# Tuning a minibinder against a Taibaiella chishuiensis helix-turn-helix protein

The starting design is a 68-residue minibinder that lays two helices against a helix-turn-helix protein from Taibaiella chishuiensis.

Target sequence: MNKLFGERKRKIGQRIRKLRTSLNLTQKELAEQIFVSVGTIRAIETGEGFTGDYLLAIAHFFGMELAELVDYYAEIPDVSQLREHMAAYHLYYQSEIDEKLLHHAPRLKQLVQTRLSRSLFLQEPRRVSEIMRYIEAQYNLRFTSSALSQALINAVNAGILQRSKTGFKNYGYQSLLPPETTT

Starting binder: MTREERFRQRLREFYADVREERAAIERWAEEHGDPEEEARRREELRRRAQREYVQILRDNAREAAEEA

Predicted complex (target, then binder):
């Protein structure tokens, strides 16, 4: 029985982490909105720090019923629909949500190092211009060429991507990580 | 008043109270320049706010279950 409850807590924590990260929120940002410490969020997400009261507060933040929050078999909602729902929910209850939290774009570092690095797109060398067009097509985001280049170099330094020369004064970037299957 | 209207009103009042208390701490901090005491006051507010926030949510969940 203890193993079963521990596994359930871990799966619920993973779902909460996926919901938070899908909105591009830090643990600190979530913690502040529900009046808990960052350590409390970290413990919940690892399955160690659960109380029903914390789950109620997290459910309310996402505009969900408790049963919906803890259903770890459910898919992660579409981000645009989740944000729209949360905005309407918190407007209705006149919550003091920081409105910036509903509009976080993926940070460029996170986008490169956790999303692009696992895409099929970066399994081949790609130039900065190609990566920029891919980001615009896939995420409807625009970054300067210099910002994207710096993020790619930082990912190379982190051992996530490799850089290769593809021609005179031209460099390509490709992932060192296997692509992620997300179905 | 309906359960939902009571819940909304409690939340509105709760957030107004928290906003006012934060502003009071900010005014105090500007006047005194004591980061350690400011941190203590912010943490005390957080703990009180957390307890009240959860109580509001718990009461609403209990009342919703009684309606079903």
């Amino acid at each position: 029985m203890n193993k079963l409850f521990g596994e359930r807590k871990r799966k619920i924590g993973q779902r909460i982490r996926k919901l938070r990260t899908s909105l591009n929120l830090t643990q600190k940002e979530l913690a502040e909105q529900i009046f808990v410490s960052v350590g409390t969020i970290r413990a919940i997400e690892t399955g160690e720090g659960f109380t029903g009261d914390y789950l109620l507060a997290i459910a309310h933040f996402f505009g969900m019923e408790l049963a919906e929050l803890v259903d770890y078999y459910a898919e992660i909602p579409d981000v645009s629909q989740l944000r729209e729902h949360m905005a309407a929910y918190h407007l209705y209850y006149q919550s003091e949500i920081d409105e910036k939290l509903l509009h976080h774009a993926p940070r460029l570092k996170q986008l490169v190092q956790t999303r692009l690095s696992r895409s099929l797109f970066l399994q081949e060398p790609r130039r900065v211009s190609e990566i920029m067009r891919y980001i615009e097509a896939q995420y409807n985001l625009r970054f300067t060429s210099s910002a994207l280049s710096q993020a790619l170099i930082n990912a190379v330094n982190a051992g996530i991507l490799q850089r290769s020369k593809t021609g005179f004064k031209n460099y390509g970037y490709q992932s060192l990580l296997p692509p992620e299957t997300t179905t | 008043m309906t359960r939902e209207e009571r819940f909304r009103q409690r939340l509105r009042e709760f957030y107004a109270d928290v906003r006012e208390e934060r502003a009071a701490i900010e005014r105090w901090a500007e006047e005194h320049g004591d980061p350690e005491e400011e941190a203590r006051r912010r943490e005390e507010l957080r703990r009180r706010a957390q307890r009240e926030y959860v109580q509001i949510l718990r009461d609403n969940a209990r009342e919703a279950a009684e309606e079903a």

The binder's helix 1 runs along the target from Tyr92 to Glu96. Its helix 2 covers the target's Phe35–Val36 loop and a helical face bearing Asp53, Leu56, Ala57 and His60.

Every binding verdict here comes from a computed assessment of a predicted structure, with nothing measured. Each round makes substitutions in the best binder so far, the incumbent, and is judged against it.

## Round 1: Arg12Gln and Tyr53Phe

Arg12 on helix 1 rests against target Gln94, while Tyr53 on helix 2 sits among target Ile34, Phe35, Ala57 and His60. I'd call this pair a winner for predicted binding, and it becomes the incumbent.

Both new residues keep the same partners, though binder Phe7 loses contact with target His60. Shedding a hydroxyl may suit the largely nonpolar patch around binder position 53, but neither substitution is tested alone.

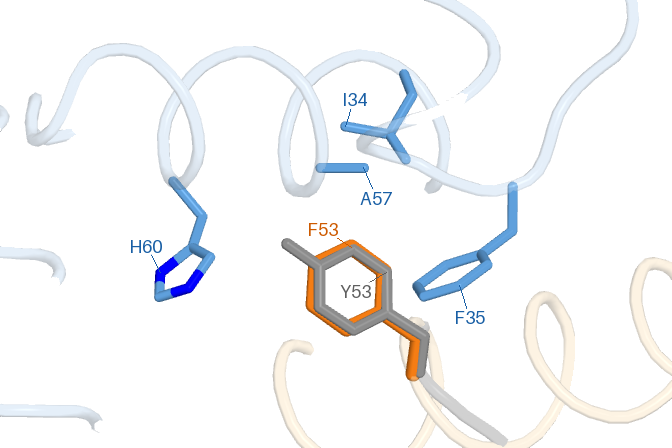
Tyr53Phe beside target Ile34, Phe35, Ala57 and His60, with the old side chain gray, the new one orange and target residues blue. Only one of the repeated predictions is pictured each time, with dashes for its possible hydrogen bonds; only those that persist from model to model count as bonds in the text.

## Round 2: Phe7Arg and Arg8Ala

On helix 1, Phe7 leans on target Tyr93. Neighboring Arg8 touches target Tyr92 and Tyr93 and hydrogen-bonds to the Tyr92 backbone. Bottom line on this pair: predicted binding is essentially unaffected, so the incumbent stays.

Arg7 finds no lasting partner, and Ala8 touches both tyrosines without the hydrogen bond. Neither the ring nor that bond seems essential.

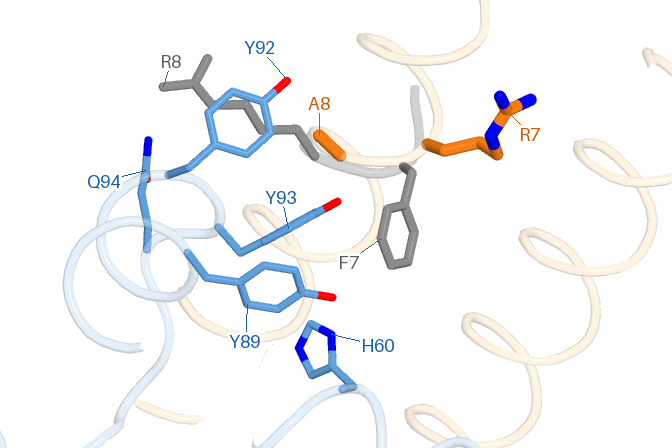
Arg8Ala and Phe7Arg with target His60, Tyr89, Tyr92, Tyr93 and Gln94.

## Round 3: Val54Leu

Val54 on helix 2 contacts target Asp53. The Val54Leu variant, set against the incumbent, is predicted to be a stronger binder, and it is carried forward.

Leucine keeps that contact and also reaches target Tyr54. Meanwhile, target Phe35 gains a contact from binder Tyr15 and a backbone hydrogen bond from binder Gln50. The longer side chain probably fills space that valine leaves open.

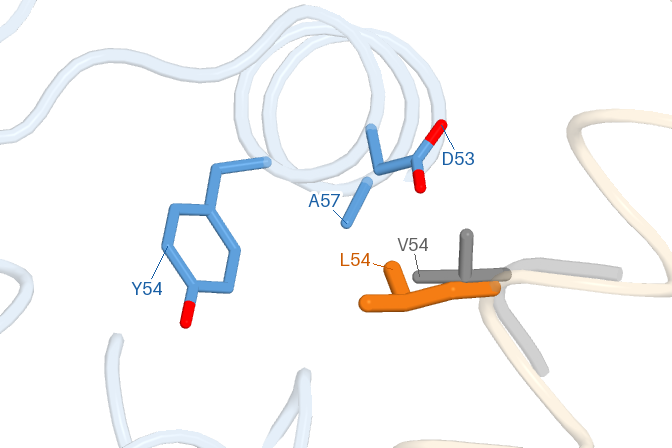
Val54Leu with target Asp53, Tyr54 and Ala57.

## Round 4: Phe7Val and Gln50Ile

Binder Phe7 touches target Tyr93, and Gln50 on helix 2 lies against target Phe35, hydrogen-bonding to its backbone. Introducing these substitutions decreases predicted affinity, so both are dropped.

Val7 only grazes the tyrosine. Ile50 contacts target Phe35, Val36 and Tyr54 but loses the hydrogen bond, and binder Ala61 leaves target Leu56. Since position 7 tolerates change in round 2, I suspect the lost bond, though this pair cannot prove it.

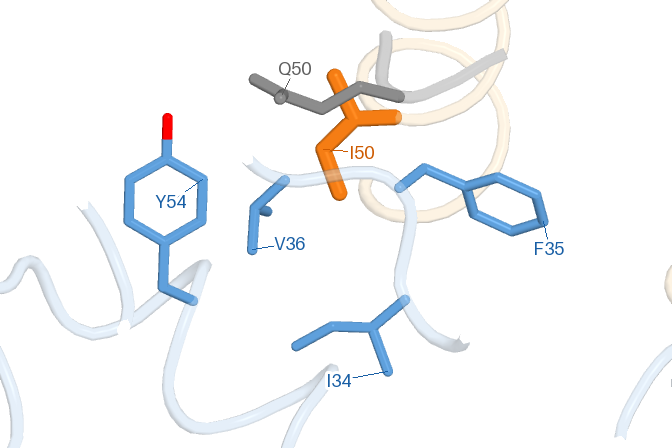
Gln50Ile with target Ile34, Phe35, Val36 and Tyr54.

## Round 5: Phe7Glu and Leu11Ala

Phe7 and Leu11, a turn apart on helix 1, both press against target Tyr93. For the binder carrying these substitutions, modelled association is strongly disfavored relative to the incumbent, which stays.

Glu7 hydrogen-bonds to that tyrosine and Ala11 still touches it, while binder Ala61 loses target Leu56. Alanine buries much less surface than leucine, so a contact may survive yet contribute far less.

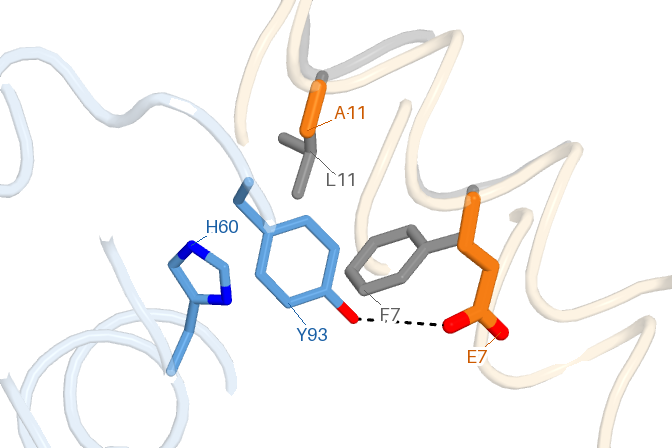
Leu11Ala and Phe7Glu with target His60 and Tyr93.

## Round 6: Phe14Tyr and Arg22Asn

On the incumbent's helix 1, Phe14 meets target Phe35 and Arg22 forms a salt bridge with target Glu96. With both replaced, binding is expected to fall sharply, and the variant is discarded.

The prediction yields no reliable placement, so there are no new contacts to interpret. An awkwardly buried hydroxyl or the missing charge could be responsible.

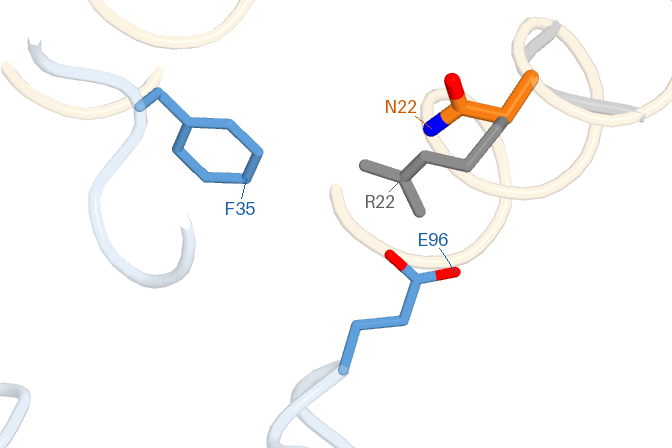
Arg22Asn, with the variant overlaid on the earlier design's pose, near target Phe35 and Glu96.

## Round 7: Leu11Glu

Binder Leu11 offers a nonpolar surface to target Tyr93. I'd call Leu11Glu a loser for predicted binding, so leucine stays.

Glu11 leaves the tyrosine, hydrogen-bonds to target His60 and touches target Ser95. The binder also loses Gln12's contact with target Gln94, Tyr15's hydrogen bond to target His60 and Arg22's salt bridge. Together with round 5, this suggests the site prefers hydrophobic bulk.

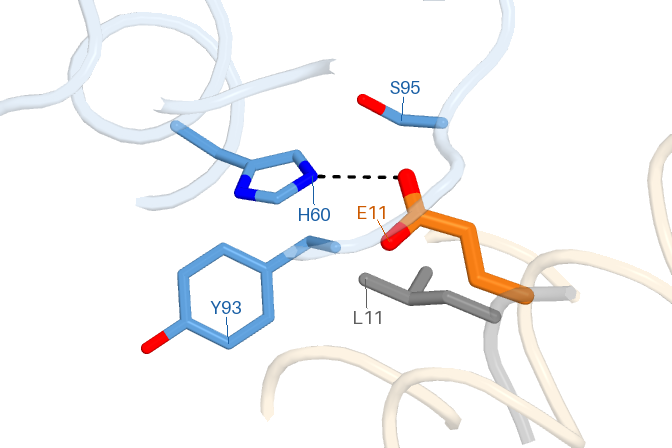
Leu11Glu with target His60, Tyr93 and Ser95.

## Round 8: Gln55Arg

Gln55 on helix 2 has no consistent contact with the target. Bottom line on Gln55Arg: computed binding is about the same, and it is not adopted.

Arginine finds no partner either, which probably explains why the added charge matters little.

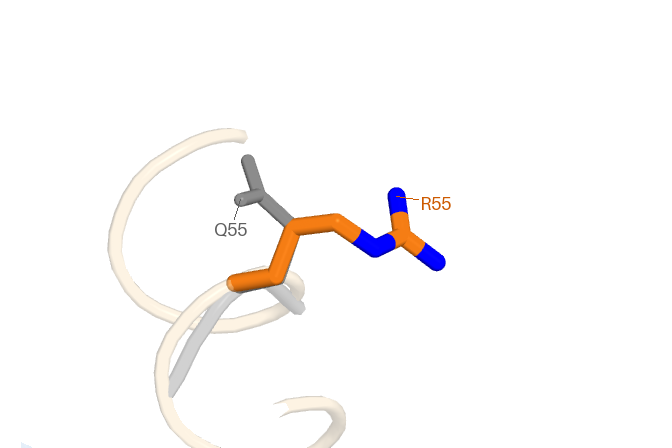
Gln55Arg, with no target residue near enough to draw.

## Round 9: Leu57Val and Arg58Glu

On helix 2, Leu57 nestles against target Leu56, Ala57 and His60, while Arg58 forms a salt bridge with target Asp53. This variant, set against the incumbent, is predicted to be a far weaker binder and is rejected.

No dependable bound arrangement emerges, leaving only chemistry as a guide. Glutamate could repel the target's aspartate, and valine is shorter and less helix-friendly than leucine. Either or both may matter.

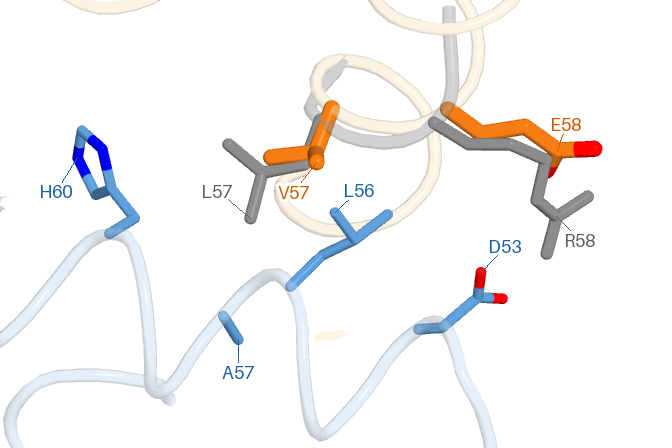
Leu57Val and Arg58Glu, overlaid on the earlier design's pose, with target Asp53, Leu56, Ala57 and His60.

## Round 10: Glu4Asp and Arg46Phe

Glu4 on helix 1 hydrogen-bonds to target Tyr92. Arg46 on helix 2 lies across target Phe35 and Val36 and hydrogen-bonds to the Phe35 backbone. Introducing this pair lowers modelled affinity, so the incumbent stands.

Asp4 bonds to both target Tyr92 and Tyr93. Phe46 still covers the loop, but its ring cannot replace arginine's hydrogen bond, a plausible though unisolated cause.

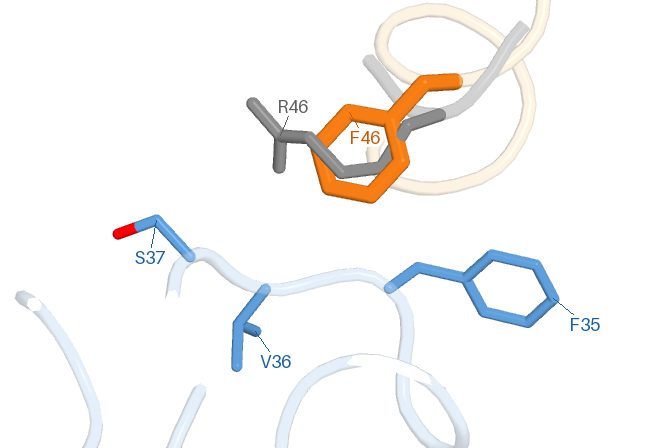
Arg46Phe with target Phe35, Val36 and Ser37.

## Round 11: Phe7Glu

Binder Phe7, which rests on target Tyr93, now changes alone. For the binder carrying Phe7Glu, predicted association is on par with the incumbent, which is retained.

Glu7 merely brushes the tyrosine, while binder Gln12 and Tyr15 pick up target Tyr93 and Gln94, respectively. This points to Leu11Ala as the main liability in round 5, at least alongside Glu7.

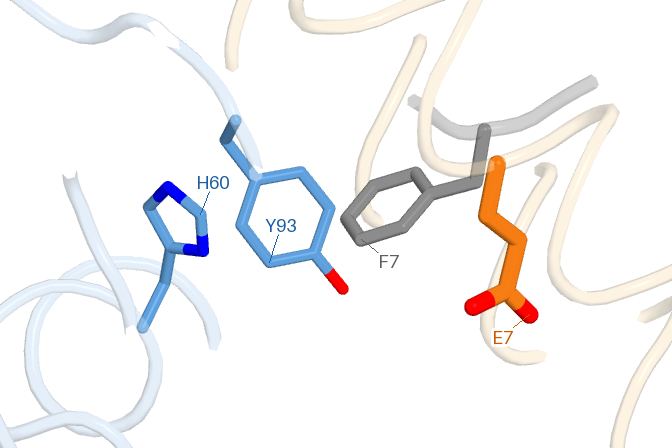
Phe7Glu with target His60 and Tyr93.

## Round 12: Tyr15Ser and Arg46Trp

Tyr15 on helix 1 spans target Phe35 and Ser95 and hydrogen-bonds to target His60. Binder Arg46 holds the target's Phe35–Val36 loop. Once both substitutions are in, binding is expected to decrease, and neither is kept.

Ser15 makes only glancing contact with target Gln94, Ser95 and Glu96. Trp46 covers the loop without the backbone bond. Both positions give something up, so the cost may be shared.

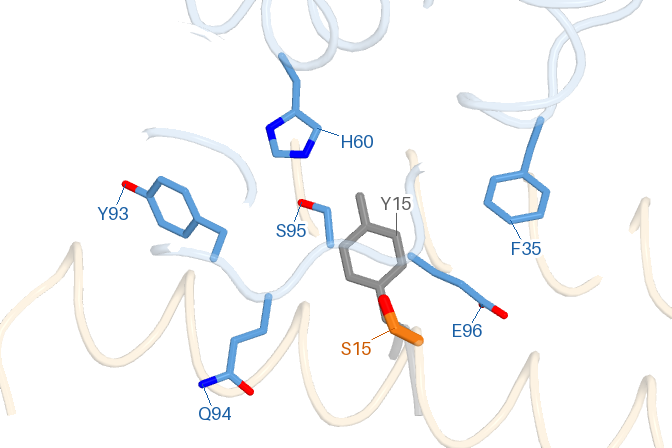
Tyr15Ser with target Phe35, His60, Tyr93, Gln94, Ser95 and Glu96.

## Round 13: Arg22Lys

Binder Arg22 pairs its charge with target Glu96. I'd call Arg22Lys neutral for predicted binding, and arginine remains.

Lys22 has no persistent partner, while binder Glu4 gains a hydrogen bond to target Tyr93. The salt bridge looks dispensable, which shifts suspicion in round 6 toward Phe14Tyr, although lysine keeps a charge that asparagine lacks.

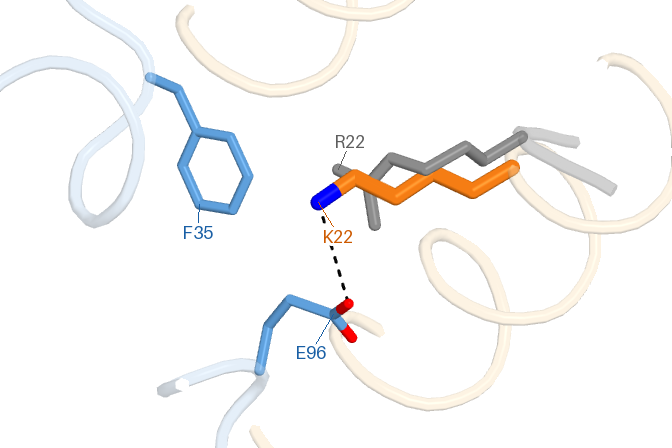
Arg22Lys with target Phe35 and Glu96.

## Round 14: Asp17Gln

Asp17 on helix 1 does not steadily engage the target. Bottom line on Asp17Gln: no real change in predicted binding, and no change of incumbent.

Gln17 likewise stays uninvolved. Binder Gln12 gains a hydrogen bond to target Gln94, apparently worth little, perhaps because water competes for such bonds.

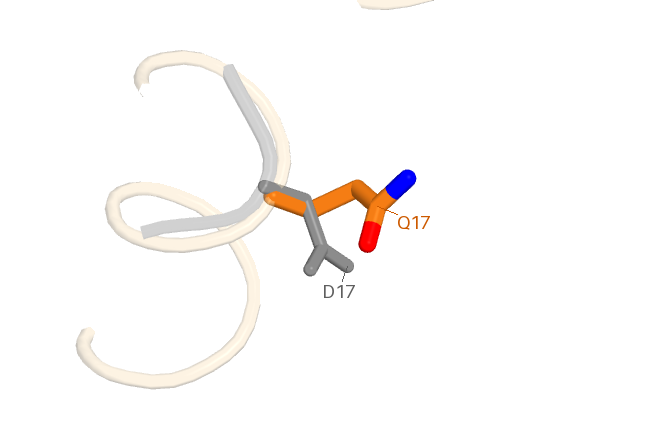
Asp17Gln, with no target residue close enough to show.

## Round 15: Gln12Ser and Leu57Tyr

Binder Gln12 touches target Gln94, and binder Leu57 fits against target Leu56, Ala57 and His60. Set against the incumbent, this variant is computed to be a much weaker binder and is dropped.

Ser12 adds a hydrogen bond to target Gln94. Tyr57 adds one to target His60 but loses target Ala57, while binder Arg46 and Ala61 lose target Val36 and Leu56, respectively. The bulky ring may push helix 2 out of place, though a cost from serine cannot be excluded.

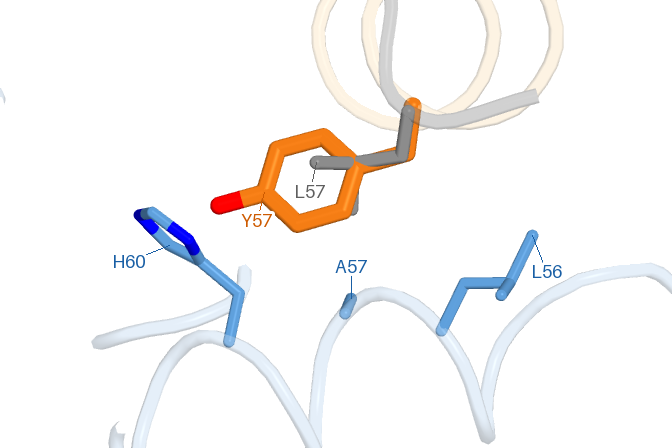
Leu57Tyr with target Leu56, Ala57 and His60.

## Round 16: Arg46Leu

Binder Arg46, with its contacts to target Phe35 and Val36 and its backbone hydrogen bond, is replaced alone. Introducing Arg46Leu decreases predicted affinity, so arginine stays.

Leu46 touches only target Phe35, without the bond, and binder Tyr15 loses its hydrogen bond to target His60. Phenylalanine, tryptophan and leucine all forfeit the backbone bond, suggesting that hydrophobic contact cannot replace it.

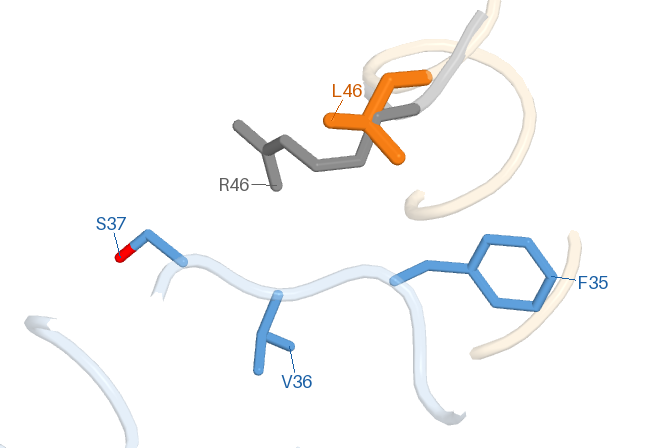
Arg46Leu with target Phe35, Val36 and Ser37.

## What this target wants

The best design is the round 3 variant, carrying Arg12Gln, Tyr53Phe and Val54Leu. It is predicted to bind better than the start, with a confidently modelled interface.

Final binder: MTREERFRQRLQEFYADVREERAAIERWAEEHGDPEEEARRREELRRRAQREFLQILRDNAREAAEEA

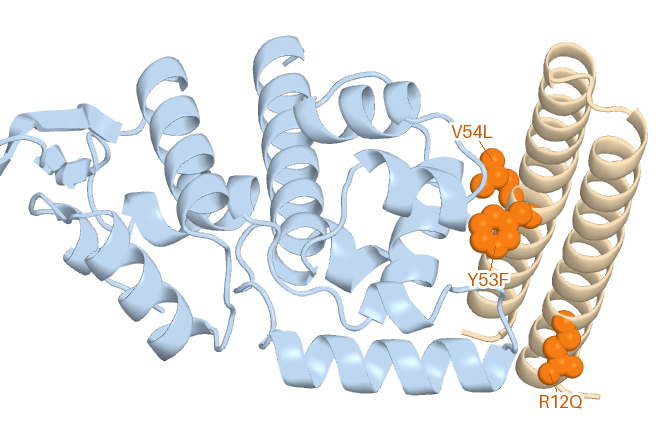
The whole final complex, with the target pale blue, the binder pale orange and side chains differing from the start as orange spheres.

On binder helix 2, the predictions favor well-fitted hydrophobic side chains against the target's helical face: Leu54, the only gain isolated to one substitution, along with Phe53 and Leu57. They also favor hydrogen-bond donors reaching the target's Phe35 backbone, Arg46 and probably Gln50. Binder Arg58 seems worth keeping opposite target Asp53, though it changes only in a pair.

On helix 1, the predictions favor hydrophobic bulk at Leu11 against target Tyr93 and, less certainly, the aromatics Phe14 and Tyr15 around target Phe35. Gln12 comes with the best design, but its own contribution is unknown. Binder positions 7, 8, 17, 22 and 55 tolerate at least some change.

The predictions argue against a small or acidic residue at binder position 11, hydrophobic replacements for the backbone-binding donors and, on paired evidence, resizing Leu57 or reversing the charge at 58. They favor keeping snug packing over trading it for a new hydrogen bond.